# Fitting a nanobody to a greasy patch with an acidic rim

How does a binder cover a small hydrophobic patch without burying the charges around it unpaired? That was the problem posed by a DUF6894 domain-containing protein from Mesorhizobium. Valines from its strands and a helix formed a greasy surface, bordered mostly by aspartates and glutamates.

Target sequence: MHRYFFDVYNTESQVLDDDGQLLESRERARQEALRILHDVAYEEMPDRELVKLTVKVRGETGAQMFEASLILTSGWSA

Starting nanobody: QVQLQESGGGLVQPGGSLRLSCAASGTSSIPAKMGWYRQAPGKERELVASISIFGRAKYAESVEGRFTISRDNVKNTLYLQMNSLKPEDTAMYYCRDFTSNSWGQGTQVTVSS

Here is the predicted structure of the unmutated complex.
């Protein structure tokens, strides 16, 4: 069991995870980061033509160990 | 394992104000979306307000301009400031974490002269 911290970013804001989660492995932390990214993306669509969202995973030392981003662009065709 | 506890309900006169709080514990991550629902006697539970992790709020038409939802991601606490209260706002108010689909037990708000 290790503690992992999941920071969430959009274009103009960030939410830093001060509490973290106790997880069994780095693979579980990767899966959790992707789940968080999915949930946040669902809530951020559909208000913008360009949305970039990022989840960064930090370990207990503060070092980043994983990053995932989702980029959505949209527009009406001419 | 998310546990939600509402507080701040009570009896208030029309035109008065109340501030509801919802403390979250046992959470594994900061929820992407939280909200307040209410249920009056004989009615279905309805969404009152919701707020995203980045602070984007949405309101039911019936409370727009009177209620303000906010959240403190450091304290894991959700708030509902209710102003200009009306008798039709009388209901049990529930906090919801949409990510875990967790609910609190509710806090009663009664608006009566």
């Amino acid at each position: 069991m290790h503690r992992y911290f999941f920071d969430v970013y959009n274009t103009e804001s960030q939410v830093l995870d001060d509490d973290g989660q106790l997880l069994e492995s780095r693979e579980r932390a990767r899966q959790e980061a992707l789940r968080i990214l999915h949930d946040v993306a669902y809530e951020e669509m559909p208000d913008r033509e360009l949305v970039k969202l990022t989840v960064k995973v930090r370990g207990e030392t503060g070092a980043q160990m994983f990053e995932a981003s989702l980029i959505l662009t949209s527009g009406w065709s001419a | 394992q998310v546990q939600l506890q509402e507080s701040g309900g009570g009896l208030v006169q029309p035109g008065g104000s109340l501030r509801l709080s919802c403390a979250a514990s046992g959470t594994s991550s900061i929820p992407a979306k939280m909200g307040w629902y209410r249920q009056a006697p004989g009615k279905e539970r309805e969404l009152v307000a919701s707020i995203s992790i980045f602070g984007r709020a949405k309101y039911a038409e019936s409370v727009e301009g009177r209620f303000t939802i906010s959240r403190d991601n450091v304290k894991n606490t959700l708030y509902l400031q209710m102003n200009s209260l009306k008798p039709e706002d009388t209901a049990m108010y529930y906090c919801r974490d949409f990510t875990s689909n967790s609910w609190g037990q509710g806090t009663q708000v009664t608006v009566s002269s």

Numbering runs sequentially along each chain, with no antibody scheme. All structures and binding effects here came from computation, not experiment.

At the start, the binder's CDR2 laid Ile53 and Phe54 on target Val8, Val15 and Val40. CDR1 reached target Gln21 and the helix around Arg35, while binder Lys33 paired with target Glu43. Each trial modified the current lead, and its substitutions were kept only if it did better.

## Trial 1: S29T/I30F/I53F/T99R

Given S29T/I30F/I53F/T99R, the binder was predicted to bind worse. Its Phe30 reached target Phe6, Val8 and Ile36, and Phe53 kept the same valines, but Thr29 lost the hydrogen bond to target Arg35. Binder Arg99 paired with target Glu32 and Asp39 while sitting near Arg35, where repulsion may have offset the gain.

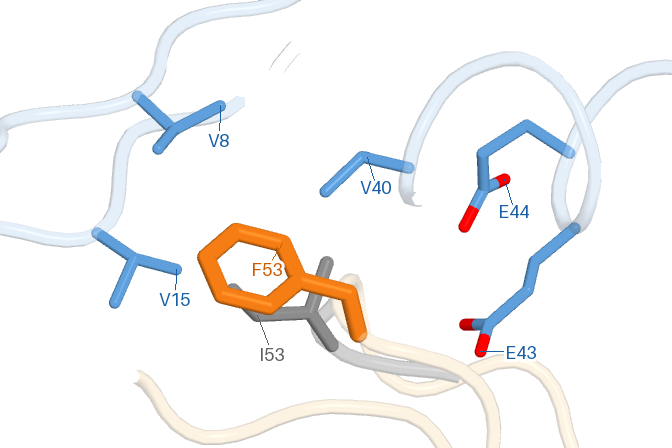
I53F beside target Val8, Val15 and Val40, with the old side chain gray, the new one orange and target residues blue. Here and below, any dashes link polar atoms that lie close in one sampled model; the text follows the consensus of the predictions, so the two can differ.

## Trial 2: S28P/S52H

The S28P/S52H variant was a weaker predicted binder than the current lead. Binder His52 gained a hydrogen bond to target Glu44. However, proline has no backbone NH to donate, and binder position 28 lost its backbone bond to target Gln21. Neighboring Ser29 also let go of target Arg35.

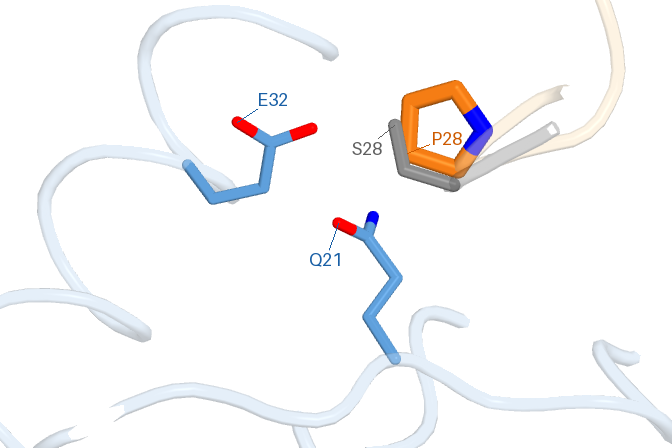
S28P near target Gln21 and Glu32.

## Trial 3: F54Y/T99K

F54Y/T99K seemed to leave predicted affinity far lower, with no reliable pose. Binder Phe54 had nestled among the target's valines, where a hydroxyl might be costly to bury, and Lys99 could have met target Arg35. Neither explanation could be checked.

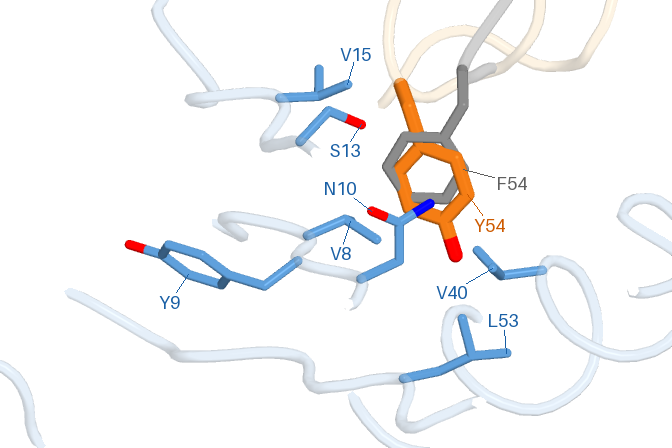
F54Y among target Val8, Tyr9, Asn10, Val15 and Val40.

## Trial 4: I53L/T99N

With I53L/T99N, the binder was expected to bind better, and this became the current lead. Its Leu53 kept the valine contacts, and the backbones of both Leu53 and Phe54 now hydrogen-bonded to target Glu44. In CDR3, Asn99 bonded to target Asp39, which threonine had only grazed. A neutral amide plausibly suited this spot of mixed charge, though either substitution could have driven the gain.

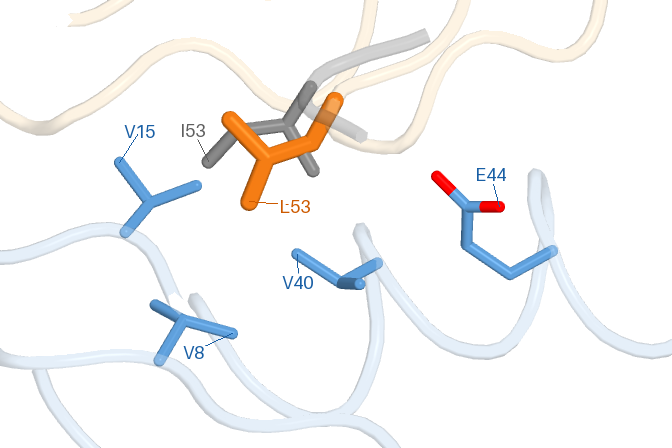
I53L with target Val8, Val15, Val40 and Glu44.

## Trial 5: T27Q/S29Q/A32Y/F54L

The T27Q/S29Q/A32Y/F54L variant was a far weaker binder in the model. Binder Leu54 covered much less than phenylalanine had, giving up target Tyr9, Val15 and Val40, among others. Binder Gln29 lost serine's hydrogen bonds to target Gln21, Glu32 and Arg35. Tyr32 extended the binder to target Glu43, apparently too little compensation.

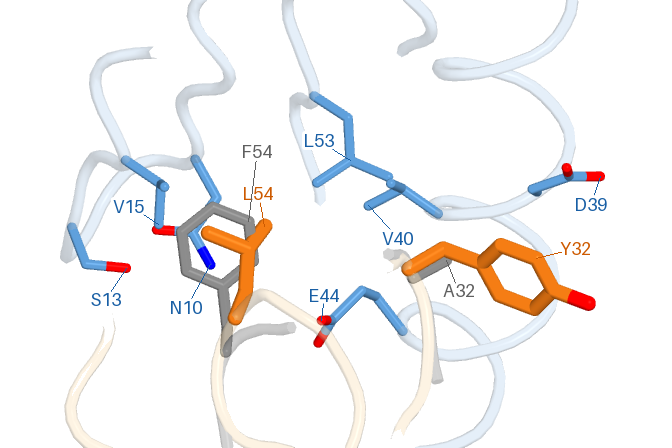
F54L and A32Y near target Asn10, Val15, Asp39 and Val40.

## Trial 6: S28A/A32P/S52L/F54W

S28A/A32P/S52L/F54W appeared to lower computed affinity sharply, and no trustworthy complex emerged. Binder Leu52 could not make serine's side-chain hydrogen bond to target Glu44, and tryptophan may have overfilled the Phe54 site, but the cause remained open.

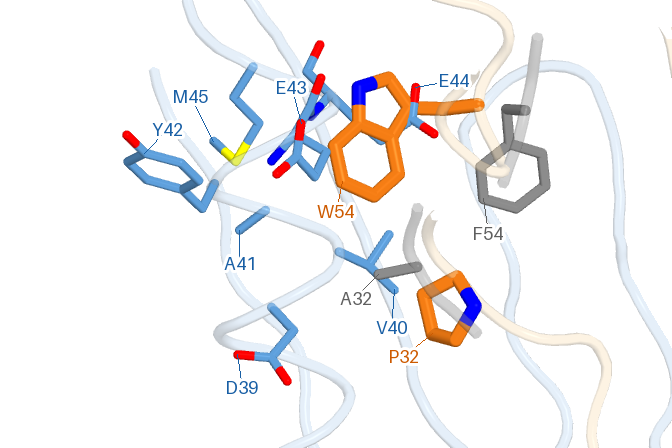
F54W and A32P near target Asp39, Val40 and Glu44, with the variant laid onto the earlier pose.

## Trial 7: L53F/F54Y/G55Y/N99Q

Given L53F/F54Y/G55Y/N99Q, the binder was predicted to bind far worse. Again there was no dependable pose to inspect. A run of aromatic rings may have crowded the tip of CDR2, and replacing glycine could have strained the turn.

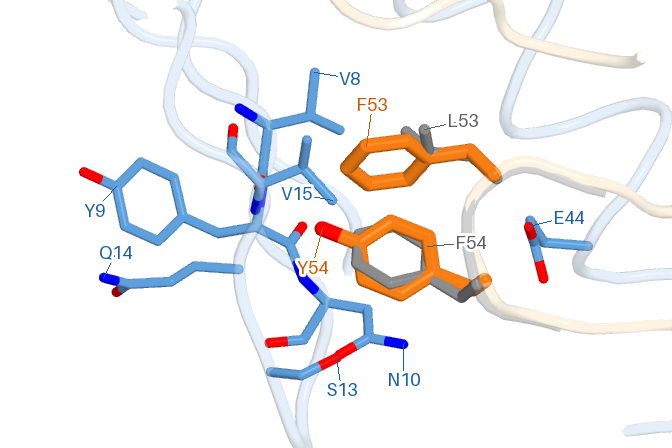
F54Y and L53F near target Val8, Val15 and Glu44, with the variant laid onto the earlier pose.

## Trial 8: S28T/F54L/R56K/N99E

The S28T/F54L/R56K/N99E variant was computed to be weaker than the current lead. Binder Leu54 again missed target Tyr9 and Val15, and Lys56 lost arginine's salt bridge to target Asp47. Binder Glu99 paired with target Arg35 but sat near Asp39. This mirrored trial 1: either charge at position 99 found both a partner and a like-charged neighbor.

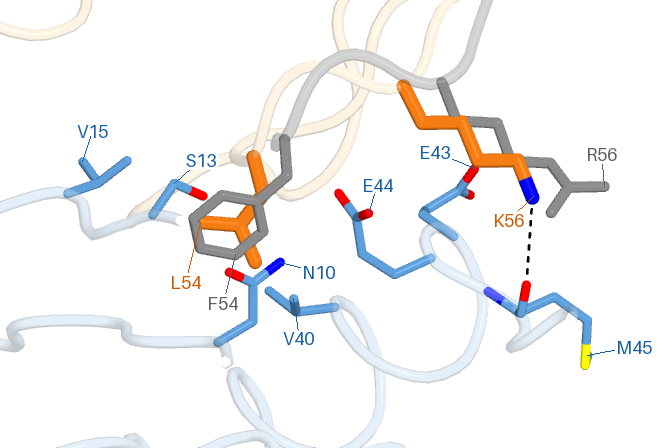
F54L and R56K near target Asn10, Val15, Val40 and Glu44.

## Trial 9: S29P/I30F

S29P/I30F seemed to leave predicted affinity lower. Binder Pro29 traded serine's hydrogen bonds for contact with target Asp19, which lost its own bond to framework Asn76. Binder Phe30 lay along target Val15, Leu16 and Asp17, perhaps too poor a seat to repay those losses.

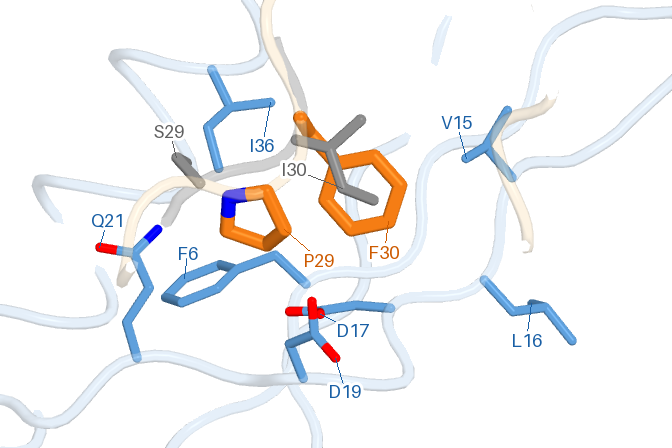
I30F and S29P near target Val15, Leu16, Asp17 and Asp19.

## Trial 10: S28G/I30F

With S28G/I30F, the binder was expected to bind worse. Its Phe30 touched target Val8, Val15, Asp17 and Ile36, where isoleucine had met only Asp17, but binder Ser29 lost its bond to target Glu32. More hydrophobic contact was apparently not enough.

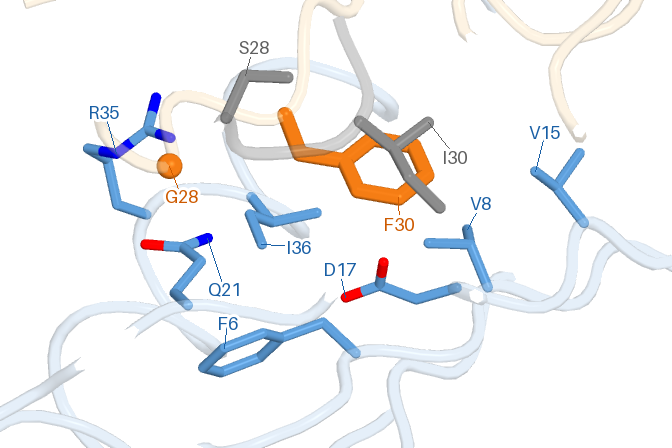
I30F and S28G near target Val8, Val15, Gln21 and Ile36.

## Trial 11: S28T/A32N/L53T/R56K

The S28T/A32N/L53T/R56K variant was a weaker predicted binder, and its pose shifted. Binder Thr53 left the valines to hydrogen-bond with target Glu43, while Asn32 lost alanine's contacts with target Asp39 and Val40. Binder Lys56 found no steady partner. The small polar replacements probably anchored poorly on this greasy surface.

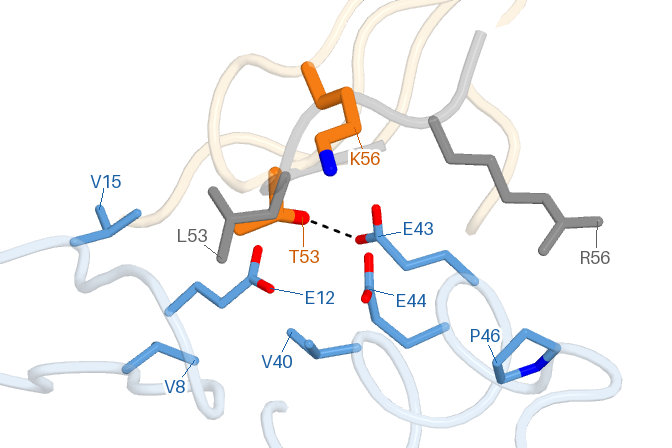
L53T and R56K near target Val15, Val40, Glu43 and Pro46.

## Trial 12: I30F/A32T

I30F/A32T appeared to leave computed affinity about where it was, so the current lead stood. Binder Phe30 settled against target Phe6, Val8 and Ile36, with backbone hydrogen bonds to Gln21, Glu32 and Arg35. Binder Thr32 also reached target Ile36. Lost bonds from binder Ser29 to target Glu32, and from CDR2 to target Glu44, may have canceled these gains.

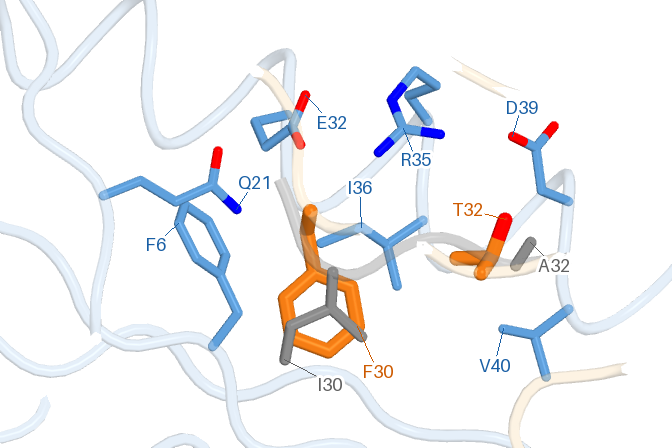
I30F and A32T near target Phe6, Arg35 and Ile36, with the old binder laid onto the new pose.

## Trial 13: G26I/S29H/I30T/L53F

Given G26I/S29H/I30T/L53F, the binder was predicted to bind far worse. Its Thr30 made backbone bonds to target Glu32 and Arg35, but offered no ring to pack. Binder Phe53 kept the valines, yet Ala32 came away from target Asp39 and Val40, and Ser52 from target Glu44. The contacts only partly explained so large a drop.

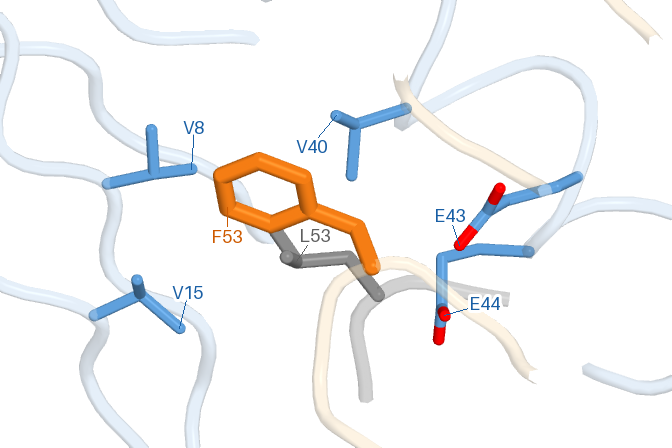
L53F beside target Val8, Val15, Val40 and Glu43.

## Trial 14: T27W/S29D/I30K/L53I

The T27W/S29D/I30K/L53I variant was far weaker in the model and had no credible pose. Binder Asp29 put a negative charge where serine had bonded to target Glu32, a possible source of repulsion, though no substitution could be singled out.

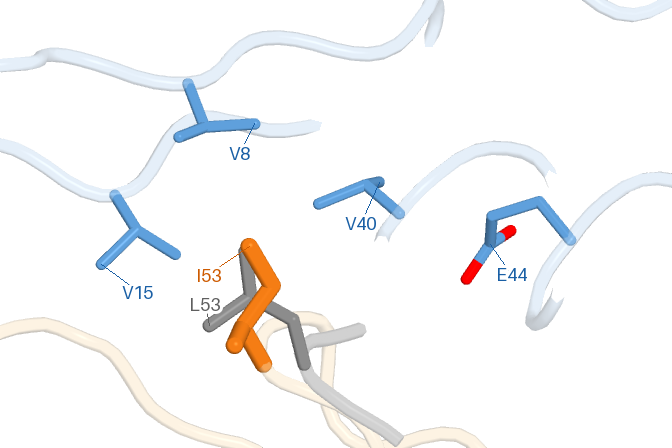
L53I with target Val8, Val15, Val40 and Glu44.

## Trial 15: L53I/G55L

L53I/G55L seemed to lower predicted affinity. Binder Ile53 lost target Val8 and the backbone bond to Glu44, while Leu55 made no lasting contact. Isoleucine had reached Val8 in the starting design, so losing the flexible glycine may have contributed by reshaping the loop.

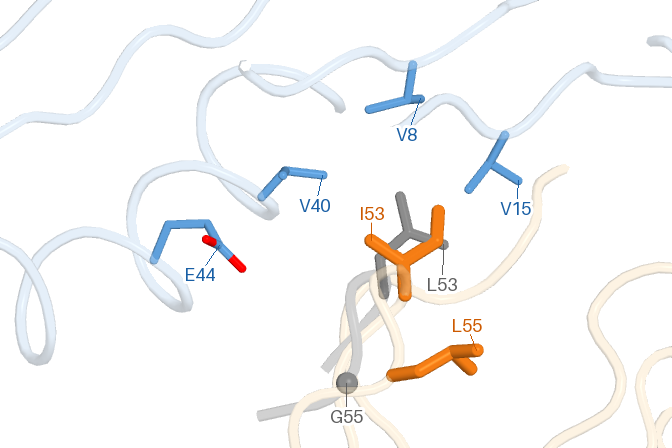
L53I and G55L near target Val8, Val15, Val40 and Glu44.

## Trial 16: S29P/A32L/F98Y/N99T

With S29P/A32L/F98Y/N99T, the binder was expected to bind worse. Its Pro29 and Thr99 gave up hydrogen bonds to the target helix, and Tyr98 stayed clear of the interface. Binder Leu32 reached only the residues alanine already had, so little seemed to replace the lost bonds.

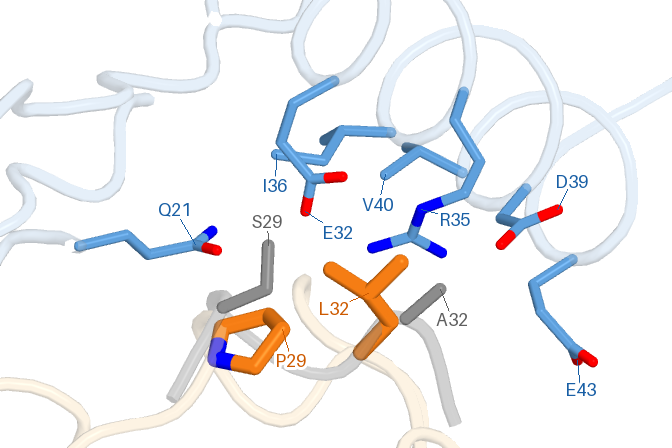
A32L and S29P near target Gln21, Arg35, Asp39 and Val40.

## Trial 17: S28G/S29P/I30F/A32T

The S28G/S29P/I30F/A32T variant was a stronger predicted binder and became the current lead. Binder Phe30 packed against target Phe6, Val8, Asp17 and Ile36, its backbone taking over Ser29's bonds to target Glu32 and Arg35. Binder Thr32 spanned target Ile36, Asp39 and Val40. The gain came despite CDR2 losing its backbone bonds to target Glu44.

Subsets of these substitutions had lost or tied in trials 9, 10 and 12. Only Gly28 and Pro29 distinguished this variant from trial 12, and both barely reached the target, suggesting that they helped by shaping the loop around Phe30.

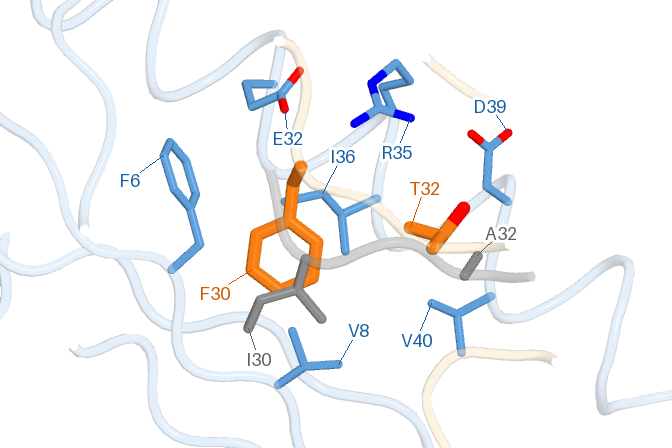
I30F and A32T with target Phe6, Val8, Arg35, Ile36 and Val40.

## Trial 18: P31T/T32V/A57T/N99T

P31T/T32V/A57T/N99T appeared to raise computed affinity, and all four were kept. Binder Val32 placed a methyl where threonine had a hydroxyl, staying against target Asp39 and Val40 but leaving Ile36. Binder Thr99 gave up the bond to target Asp39, and neither Thr31 nor Thr57 made steady contact. The contacts did not explain the improvement.

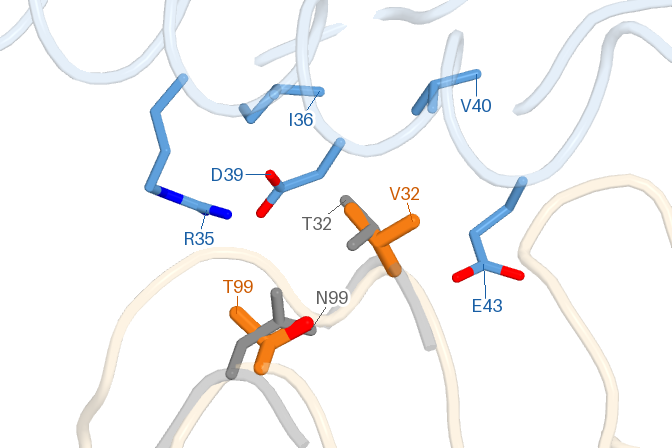
T32V and N99T near target Arg35, Ile36, Asp39 and Val40.

## What this target wants

Trial 18 produced the best design, predicted to bind far better than the start, with a confidently modeled interface.

Final nanobody: QVQLQESGGGLVQPGGSLRLSCAASGTGPFTVKMGWYRQAPGKERELVASISLFGRTKYAESVEGRFTISRDNVKNTLYLQMNSLKPEDTAMYYCRDFTSNSWGQGTQVTVSS

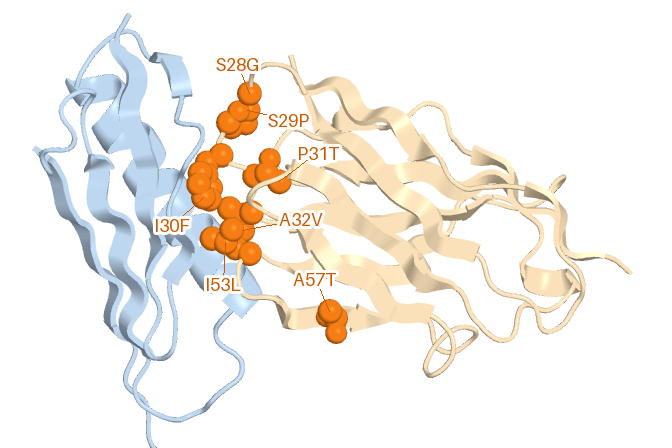
The final complex, with the target pale blue, the binder pale orange and side chains changed from the start as orange spheres.

The predictions favored two phenylalanine anchors on the binder. Phe54 covered the target's valines and neighboring strand, and every variant replacing it lost, although always alongside other changes. Phe30 sat against target Phe6, Val8 and Ile36 with its backbone bonded to the helix, but paid off only together with Gly28, Pro29 and a small branched residue at 32.

Around these anchors, the favored binder had leucine at 53 on target Val8 and Val15, valine at 32 against target Val40, and glycine at 55. At the acidic rim, it kept Lys33 paired with target Glu43, a small Ser52 beside it, and Asn76 bonded to target Asp19.

The predictions argued against polar or aromatic residues at binder position 53, extra bulk at the CDR2 tip, and either charge at position 99, where target Arg35 and Asp39 lay close together and neutral threonine or asparagine served.